The starting design is a 63-residue minibinder modelled against a DUF3224 domain-containing protein from Candidatus Pelagibacterales.

Target sequence: MKKLLILCVFTLFNTYSFAETGKFNASGMGSWEVNVMDAGNGNMSITYDGNAGLSDKEDGSIFDKSTMHCIGGLTLTSGKFDDETGMCTFYLSDGEKVFINYKGKGTGGVGGSGNFIIIGGTGKYANISGTGFSSRQNLKGKAGMAHSMNQMSGEYTF

Starting binder: NDDEFDKDDLKSQIEEAIEEAGGDKSALRSALVKIFSEAWDKADDPDDIEGLDRLWFALNQAI

Here is the predicted structure of the unmutated complex.
């Protein structure tokens, strides 16, 4: 009777899915193709499409050794923006994906920062949620490209 | 006024987070994310936003 009860508890435990939480502190360098509509006086519409490779300081972070592909845009008014919105796919080292929405503020050619939310994923990450804060600092590079050092940190649950 | 960005309040929050973390870098990173996310929501002045960006980037890189 004890062995059957222990087996039943062990079986029930193994069939229930427990949420898994983690922290991330990812960093990397990105390169972004940009399109610019220039209206003069520091007024621009900008779209970007680009990629970054990431490493992570937090042990066990799902974002370690991942790549990030982002598409987004922003409007500069006198060289500043507060309306950046973008979406990123993270290609994780286990072959799955995670998706985020990002909102940003900053200065054209200098950098930006903002909050993001994890909106979903594939496979075991289908119900992933989380939030984070991120920042970038622009680097110099080839015309028609934007380059940046990127850092982001936060938490997730799946 | 509690809805406004306040540099002295930000400094105090960072100092308290460092002390409370007691050398636990992962705990400090989590605390800083919350502090800067909230400060960023309050900041409307472009110079304050740039300051937050640079400060968090440097702190996060160092931890």
């Amino acid at each position: 009777m004890k062995k059957l009860l222990i087996l039943c508890v062990f079986t029930l435990f193994n069939t229930y899915s427990f949420a898994e939480t983690g922290k991330f502190n990812a960093s990397g360098m990105g390169s972004w193709e940009v399109n610019v509509m220039d209206a003069g006086n520091g007024n621009m519409s900008i779209t970007y499409d680009g990629n970054a490779g990431l490493s992570d300081k937090e042990d066990g972070s799902i974002f370690d050794k991942s790549t990030m592909h982002c598409i987004g845009g922003l409007t500069l008014t006198s060289g500043k923006f507060d309306d950046e919105t973008g979406m990123c796919t993270f290609y994780l080292s286990d072959g799955e994906k995670v998706f985020i929405n990002y909102k940003g503020k900053g200065t054209g050619g200098v950098g930006g920062s903002g909050n993001f939310i994890i909106i979903g994923g594939t496979g075991k990450y289908a119900n992933i949620s989380g939030t984070g804060f991120s920042s970038r600092q622009n680097l110099k590079g080839k015309a028609g490209m934007a380059h940046s050092m990127n850092q982001m940190s936060g938490e997730y649950t799946f | 006024n509690d809805d406004e960005f306040d540099k002295d309040d930000l400094k105090s929050q960072i100092e308290e987070a460092i002390e409370e973390a007691g050398g636990d870098k992962s705990a400090l990173r989590s605390a800083l994310v919350k502090i800067f996310s909230e400060a960023w929501d309050k900041a409307d002045d472009p110079d304050d936003i740039e300051g937050l960006d640079r400060l968090w980037f440097a702190l996060n890189q160092a931890i």

The binder lays its second and third helices across a site made mostly of β-strands. Its Trp40 rests against the target's Lys103 to Lys105 and Ser113 to Asn115, while its Phe36, Trp56 and Phe57 cover a surface that includes the target's Phe133, Ser135 and Gln151. Salt bridges join the binder's Arg29 and Glu50 to the target's Glu58 and Lys80, respectively.

All structures and binding effects here are computed predictions, not measurements. Each step edits the best design so far, called the parent, and is judged against it.

## Step 1: Position 36

With methionine in place of Phe36, the binder is predicted to bind far more weakly. The parent's ring, on the second helix, packs against the target's Phe133, whereas the variant cannot be placed reliably. A flexible chain may be a poor substitute for a rigid aromatic partner.

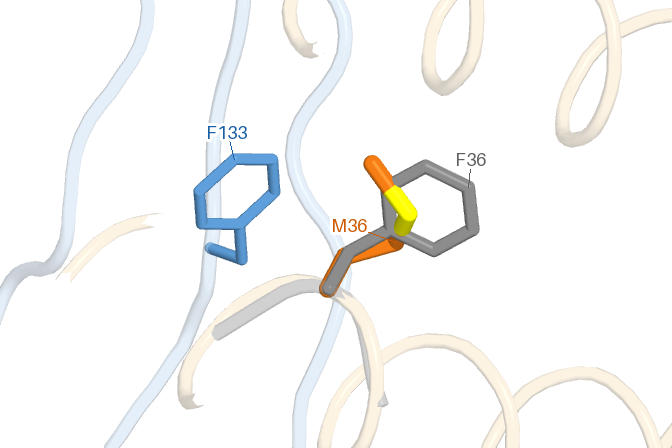
Methionine in place of Phe36 near the target's Phe133, with the old side chain gray, the new one orange and target residues blue. Only one of the repeated predictions is pictured each time, with dashes for its possible hydrogen bonds; the description keeps to bonds found in a majority of the models.

## Step 2: Position 53

Asparagine in place of Asp53 is predicted to be roughly neutral. This third-helix residue still packs against the target's Gly112 and Ser113 but gives up hydrogen bonds to the Gly112 backbone and Ser135. Those bonds appear dispensable, and the starting design remains the parent.

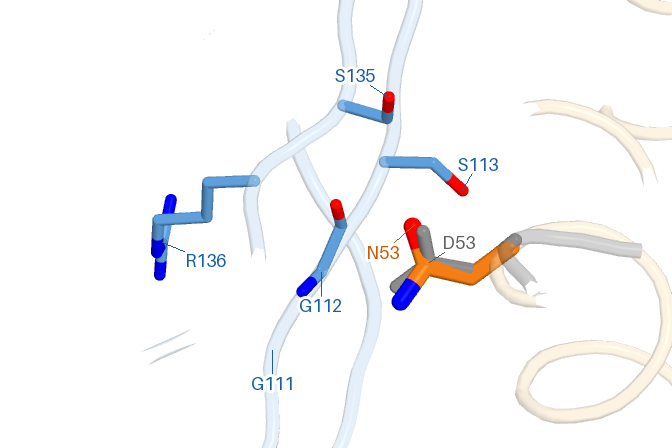
Asparagine in place of Asp53, with the target's Gly112, Ser113 and Ser135.

## Step 3: Position 56

Phenylalanine in place of Trp56 is predicted to bind better and is carried forward. The smaller ring keeps the target's Phe133 and Ser135 as partners but leaves Ser134 and Gln151 to Ser153. The binder's Val33 now reaches the target's Gly132, and the backbone of Asp53 bonds to the target's Ser135. Less bulk may let both helices settle more comfortably.

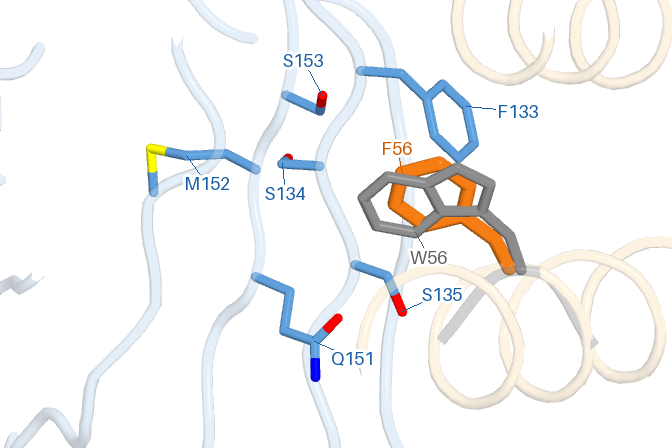
Phenylalanine in place of Trp56, with the target's Phe133, Ser135 and Gln151 to Ser153.

## Step 4: Position 43

Tyrosine in place of Ala43 is predicted to be strongly deleterious, so it is dropped. This loop residue keeps its backbone hydrogen bond to the target's Lys105, but the ring finds no partner. Despite new salt bridges nearby, the binder's Val33 loses the target's Gly132 and Gly154, suggesting that a changed loop shifts the helices.

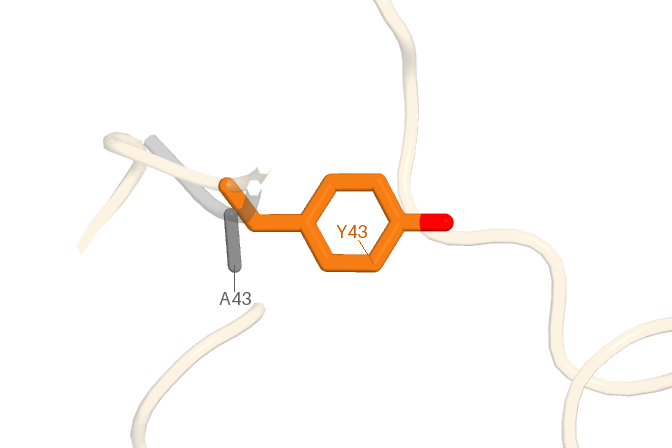
Tyrosine in place of Ala43, with no target residue close enough to be drawn.

## Step 5: Position 37

The variant with threonine in place of Ser37 is predicted to bind much worse. Serine, on the second helix, hydrogen-bonds to the target's Asn115, while threonine only grazes Asn115 and Phe133. The added methyl group may hinder close approach, since the binder's Val33 also loses packing. Serine stays.

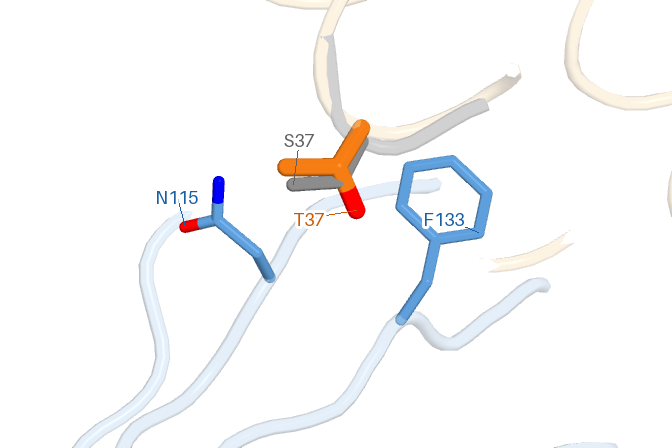
Threonine in place of Ser37, with the target's Asn115 and Phe133.

## Step 6: Position 43

With aspartate in place of Ala43, the design is predicted to bind much more weakly. No dependable pose emerges, although the target's Lys105 might seem an inviting partner for an acid. Taken with the tyrosine result, this suggests the loop is best served by small, uncharged alanine, which stays.

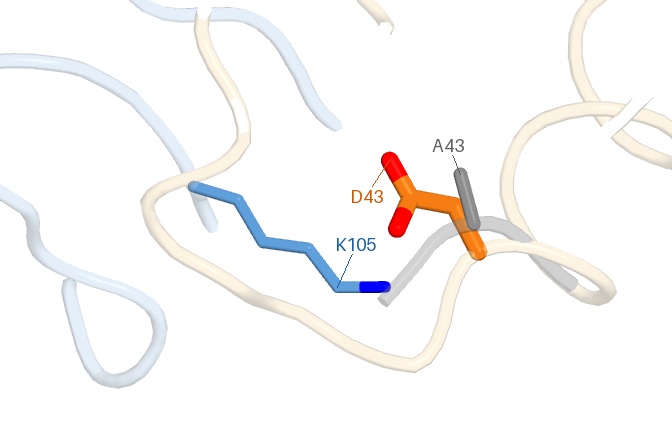
Aspartate in place of Ala43, laid onto the parent's pose beside the target's Lys105.

## Step 7: Position 57

Arginine in place of Phe57 is predicted to be highly deleterious. The parent's ring spreads from the third helix over the target's Ser135, Gln137, Met149 and Gln151, and without it the binder's placement becomes uncertain. A flexible, charged chain probably cannot supply the same broad nonpolar face.

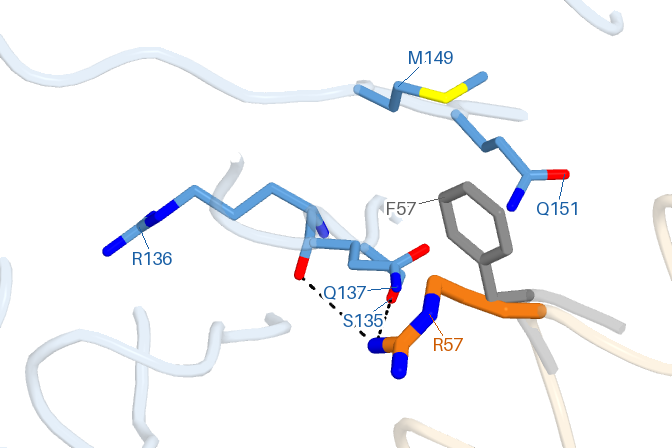
Arginine in place of Phe57, with the target's Ser135, Gln137, Met149 and Gln151.

## Step 8: Position 53

Asparagine in place of Asp53, now alongside Phe56, is predicted to bind more tightly and joins the parent. Packing on the target's Gly112 and Ser113 persists, while hydrogen bonds to Gly112, Ser135 and Gln137 disappear. The backbone of the binder's Phe57 regains a bond to the target's Gln151.

A neutral amide may cost less to bury than a carboxylate, though the contacts do not explain the gain. The same edit was neutral beside Trp56, so its value appears to depend on its neighbours.

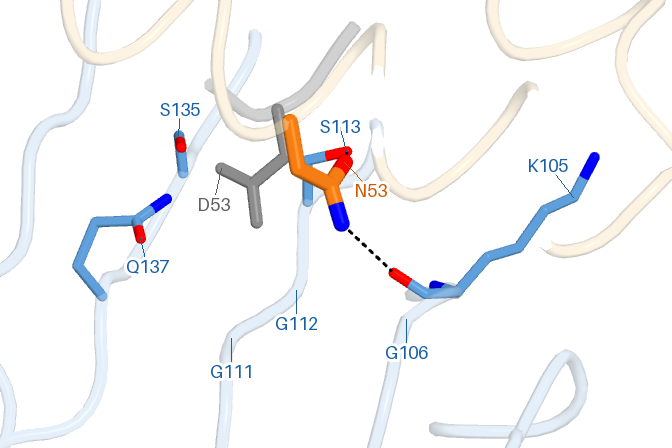
Asparagine in place of Asp53, with the target's Gly112, Ser113, Ser135 and Gln137.

## Step 9: Position 40

With phenylalanine in place of Trp40, the binder is predicted to bind far worse, and it has no well-defined pose. Tryptophan covers the target's strands around Gly104 and Gly114, reaches Phe133 and hydrogen-bonds to Ser113. Phenylalanine offers less area and no ring NH, and either loss could matter.

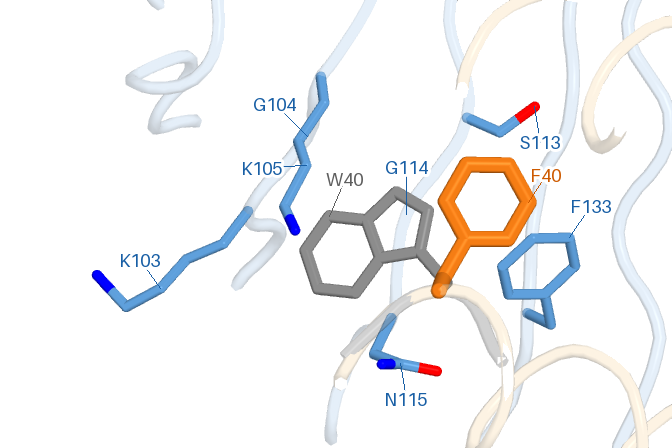
Phenylalanine in place of Trp40, with the target's Lys103 to Lys105, Ser113 to Asn115 and Phe133.

## Step 10: Position 46

Glutamine in place of Pro46 is predicted to bind much more weakly. Both residues pack against the target's Lys80, so contacts leave the result unexplained. Proline, which is retained, may help by stiffening the start of the third helix.

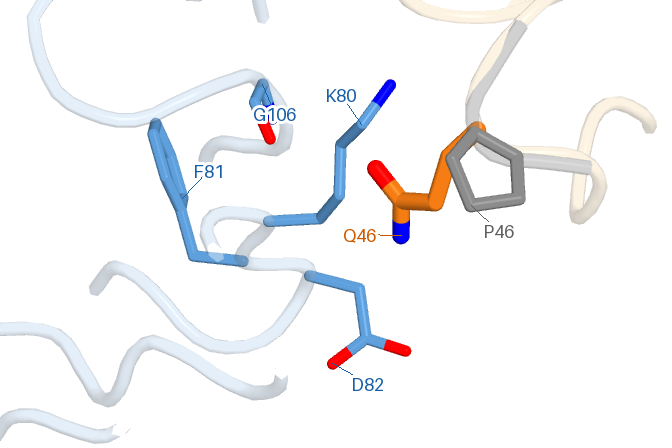
Glutamine in place of Pro46, with the target's Lys80, Asp82 and Gly106.

## Step 11: Position 61

Aspartate in place of Gln61 is predicted to be severely deleterious and is set aside. Near the end of the third helix, the backbone bond to the target's Lys57 survives, but the side-chain hydrogen bond to its Gln151 is lost. A shorter, charged group seems ill suited to this spot.

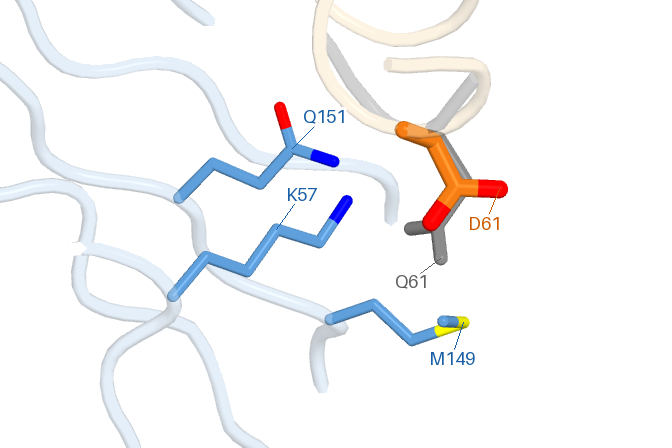
Aspartate in place of Gln61, with the target's Lys57, Met149 and Gln151.

## Step 12: Position 33

The design carrying histidine in place of Val33 is predicted to bind much worse. Both side chains pack from the second helix against the target's Ser153 and Gly154. The binder's Lys34 gains a salt bridge to the target's Glu155, but its Ser30 loses a hydrogen bond to the target's Lys23. A larger polar ring may fit poorly where compact valine sits, and valine is kept.

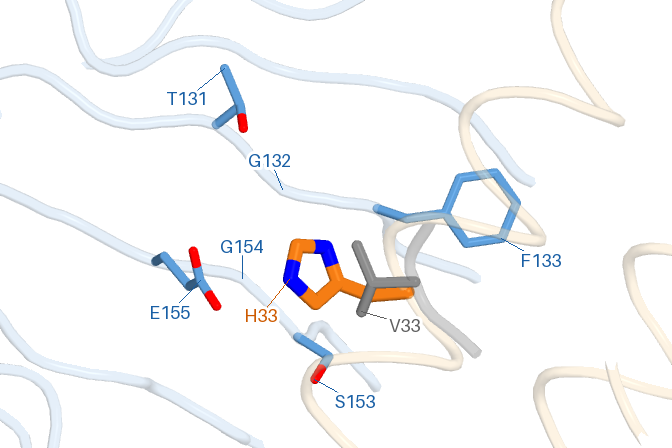
Histidine in place of Val33, with the target's Gly132, Ser153, Gly154 and Glu155.

## Step 13: Position 54

Glutamate in place of Arg54 is predicted to be beneficial, and this variant becomes the parent. Arginine only brushes the target's Val110 from the third helix, and glutamate has no lasting target contact. Elsewhere, the binder's Ser37 gains a backbone bond to the target's Asn115, while Phe57 loses its bond to the target's Gln151. The benefit is probably indirect, perhaps a better charge match to a lysine-rich site.

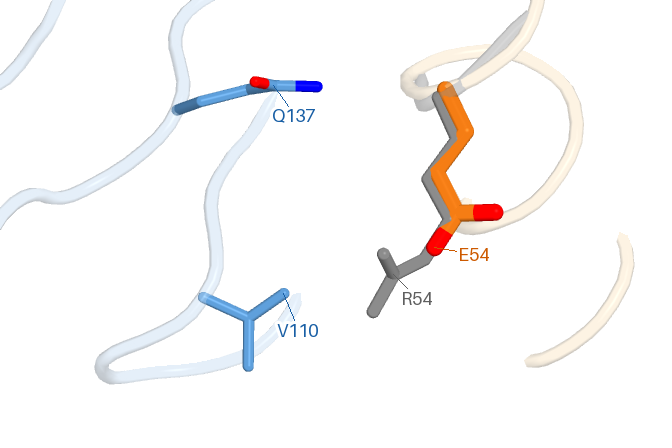
Glutamate in place of Arg54, with the target's Val110 and Gln137.

## Step 14: Position 61

With leucine in place of Gln61, the binder is predicted to bind more weakly. Leucine keeps the backbone bond to the target's Lys57 and packs against its Gln151, but the binder's Asp41 loses a hydrogen bond to the target's Asn115. Since aspartate also fared poorly, a long, neutral, polar side chain seems preferred, and glutamine stays.

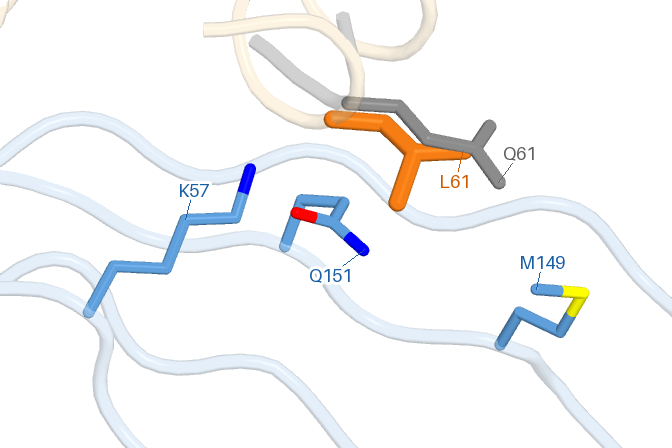
Leucine in place of Gln61, with the target's Lys57, Met149 and Gln151.

## Step 15: Position 57

Isoleucine in place of Phe57 is predicted to bind far worse. It touches the target's Ser135 to Gln137 but misses Met149 and Gln151, and the binder's Asn60 and Gln61 both lose hydrogen bonds. Neither arginine nor isoleucine substitutes for the ring, suggesting that flat shape and reach matter along with hydrophobicity.

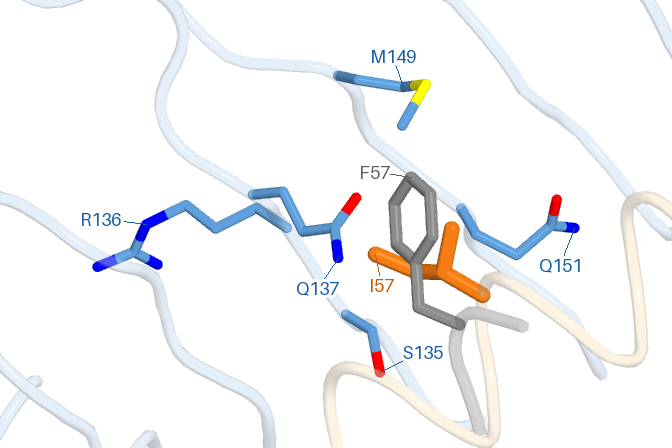
Isoleucine in place of Phe57, with the target's Ser135 to Gln137, Met149 and Gln151.

## Step 16: Position 29

Valine in place of Arg29 is predicted to be deleterious. This second-helix position still packs against the target's Asn25 but loses the salt bridge to Glu58 and the packing on Lys57. Those interactions apparently outweigh any repulsion between the arginine and that lysine, so arginine remains.

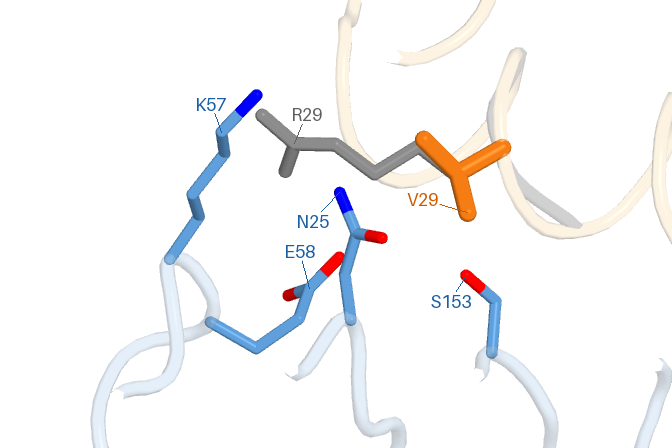
Valine in place of Arg29, with the target's Asn25, Lys57 and Glu58.

## Step 17: Position 53

With tryptophan in place of Asn53, the design is predicted to bind far more weakly. The ring extends the packing to the target's Gly106, Thr107, Val110 and Gly111, but the bond to its Arg136 backbone goes. The binder's Trp40 also loses a hydrogen bond to the target's Ser113, and Glu50 loses its salt bridge. The extra bulk probably displaces neighbours that aspartate and asparagine leave in place.

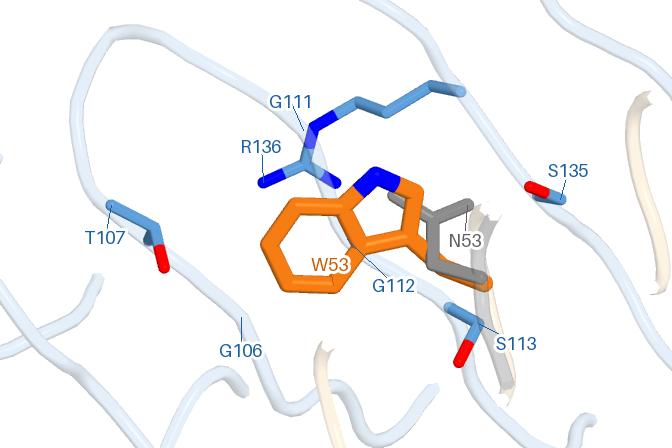
Tryptophan in place of Asn53, with the target's Gly106, Thr107, Gly111 to Ser113 and Arg136.

## What the target wants

The best design carries asparagine in place of Asp53, glutamate in place of Arg54 and phenylalanine in place of Trp56. It is predicted to bind far better than the starting design, with a confidently modelled interface.

Final binder: NDDEFDKDDLKSQIEEAIEEAGGDKSALRSALVKIFSEAWDKADDPDDIEGLNELFFALNQAI

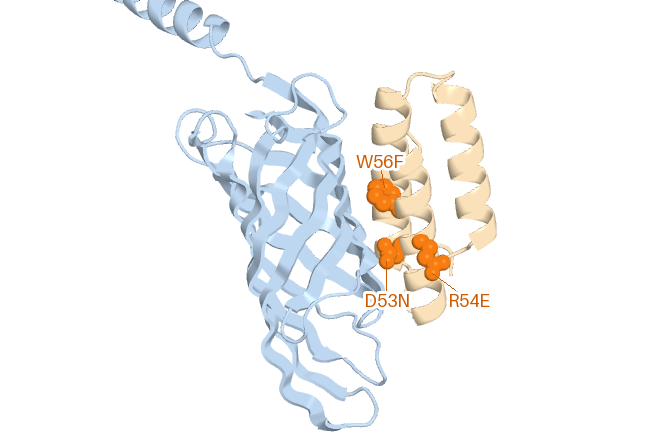
The final complex, with the target pale blue, the binder pale orange and side chains that differ from the start as orange spheres.

The predictions favor an aromatic core with each ring sized to its place. Binder position 40 calls for tryptophan over the target's glycine-containing strands. Phenylalanine suits positions 36 and 56, against the target's Phe133, and position 57, where it reaches the target's Met149 and Gln151.

Around this core, they favor compact residues on the binder: Val33, Ser37, Ala43, Pro46 and Asn53. At the margins they prefer Arg29 paired with the target's Glu58, a neutral amide at position 61, and glutamate over arginine at 54.

The changes to avoid are shrinking Trp40, removing the rings at 36 or 57, giving up the Arg29 salt bridge, and adding bulk at the compact positions, even when that bulk brings new contacts.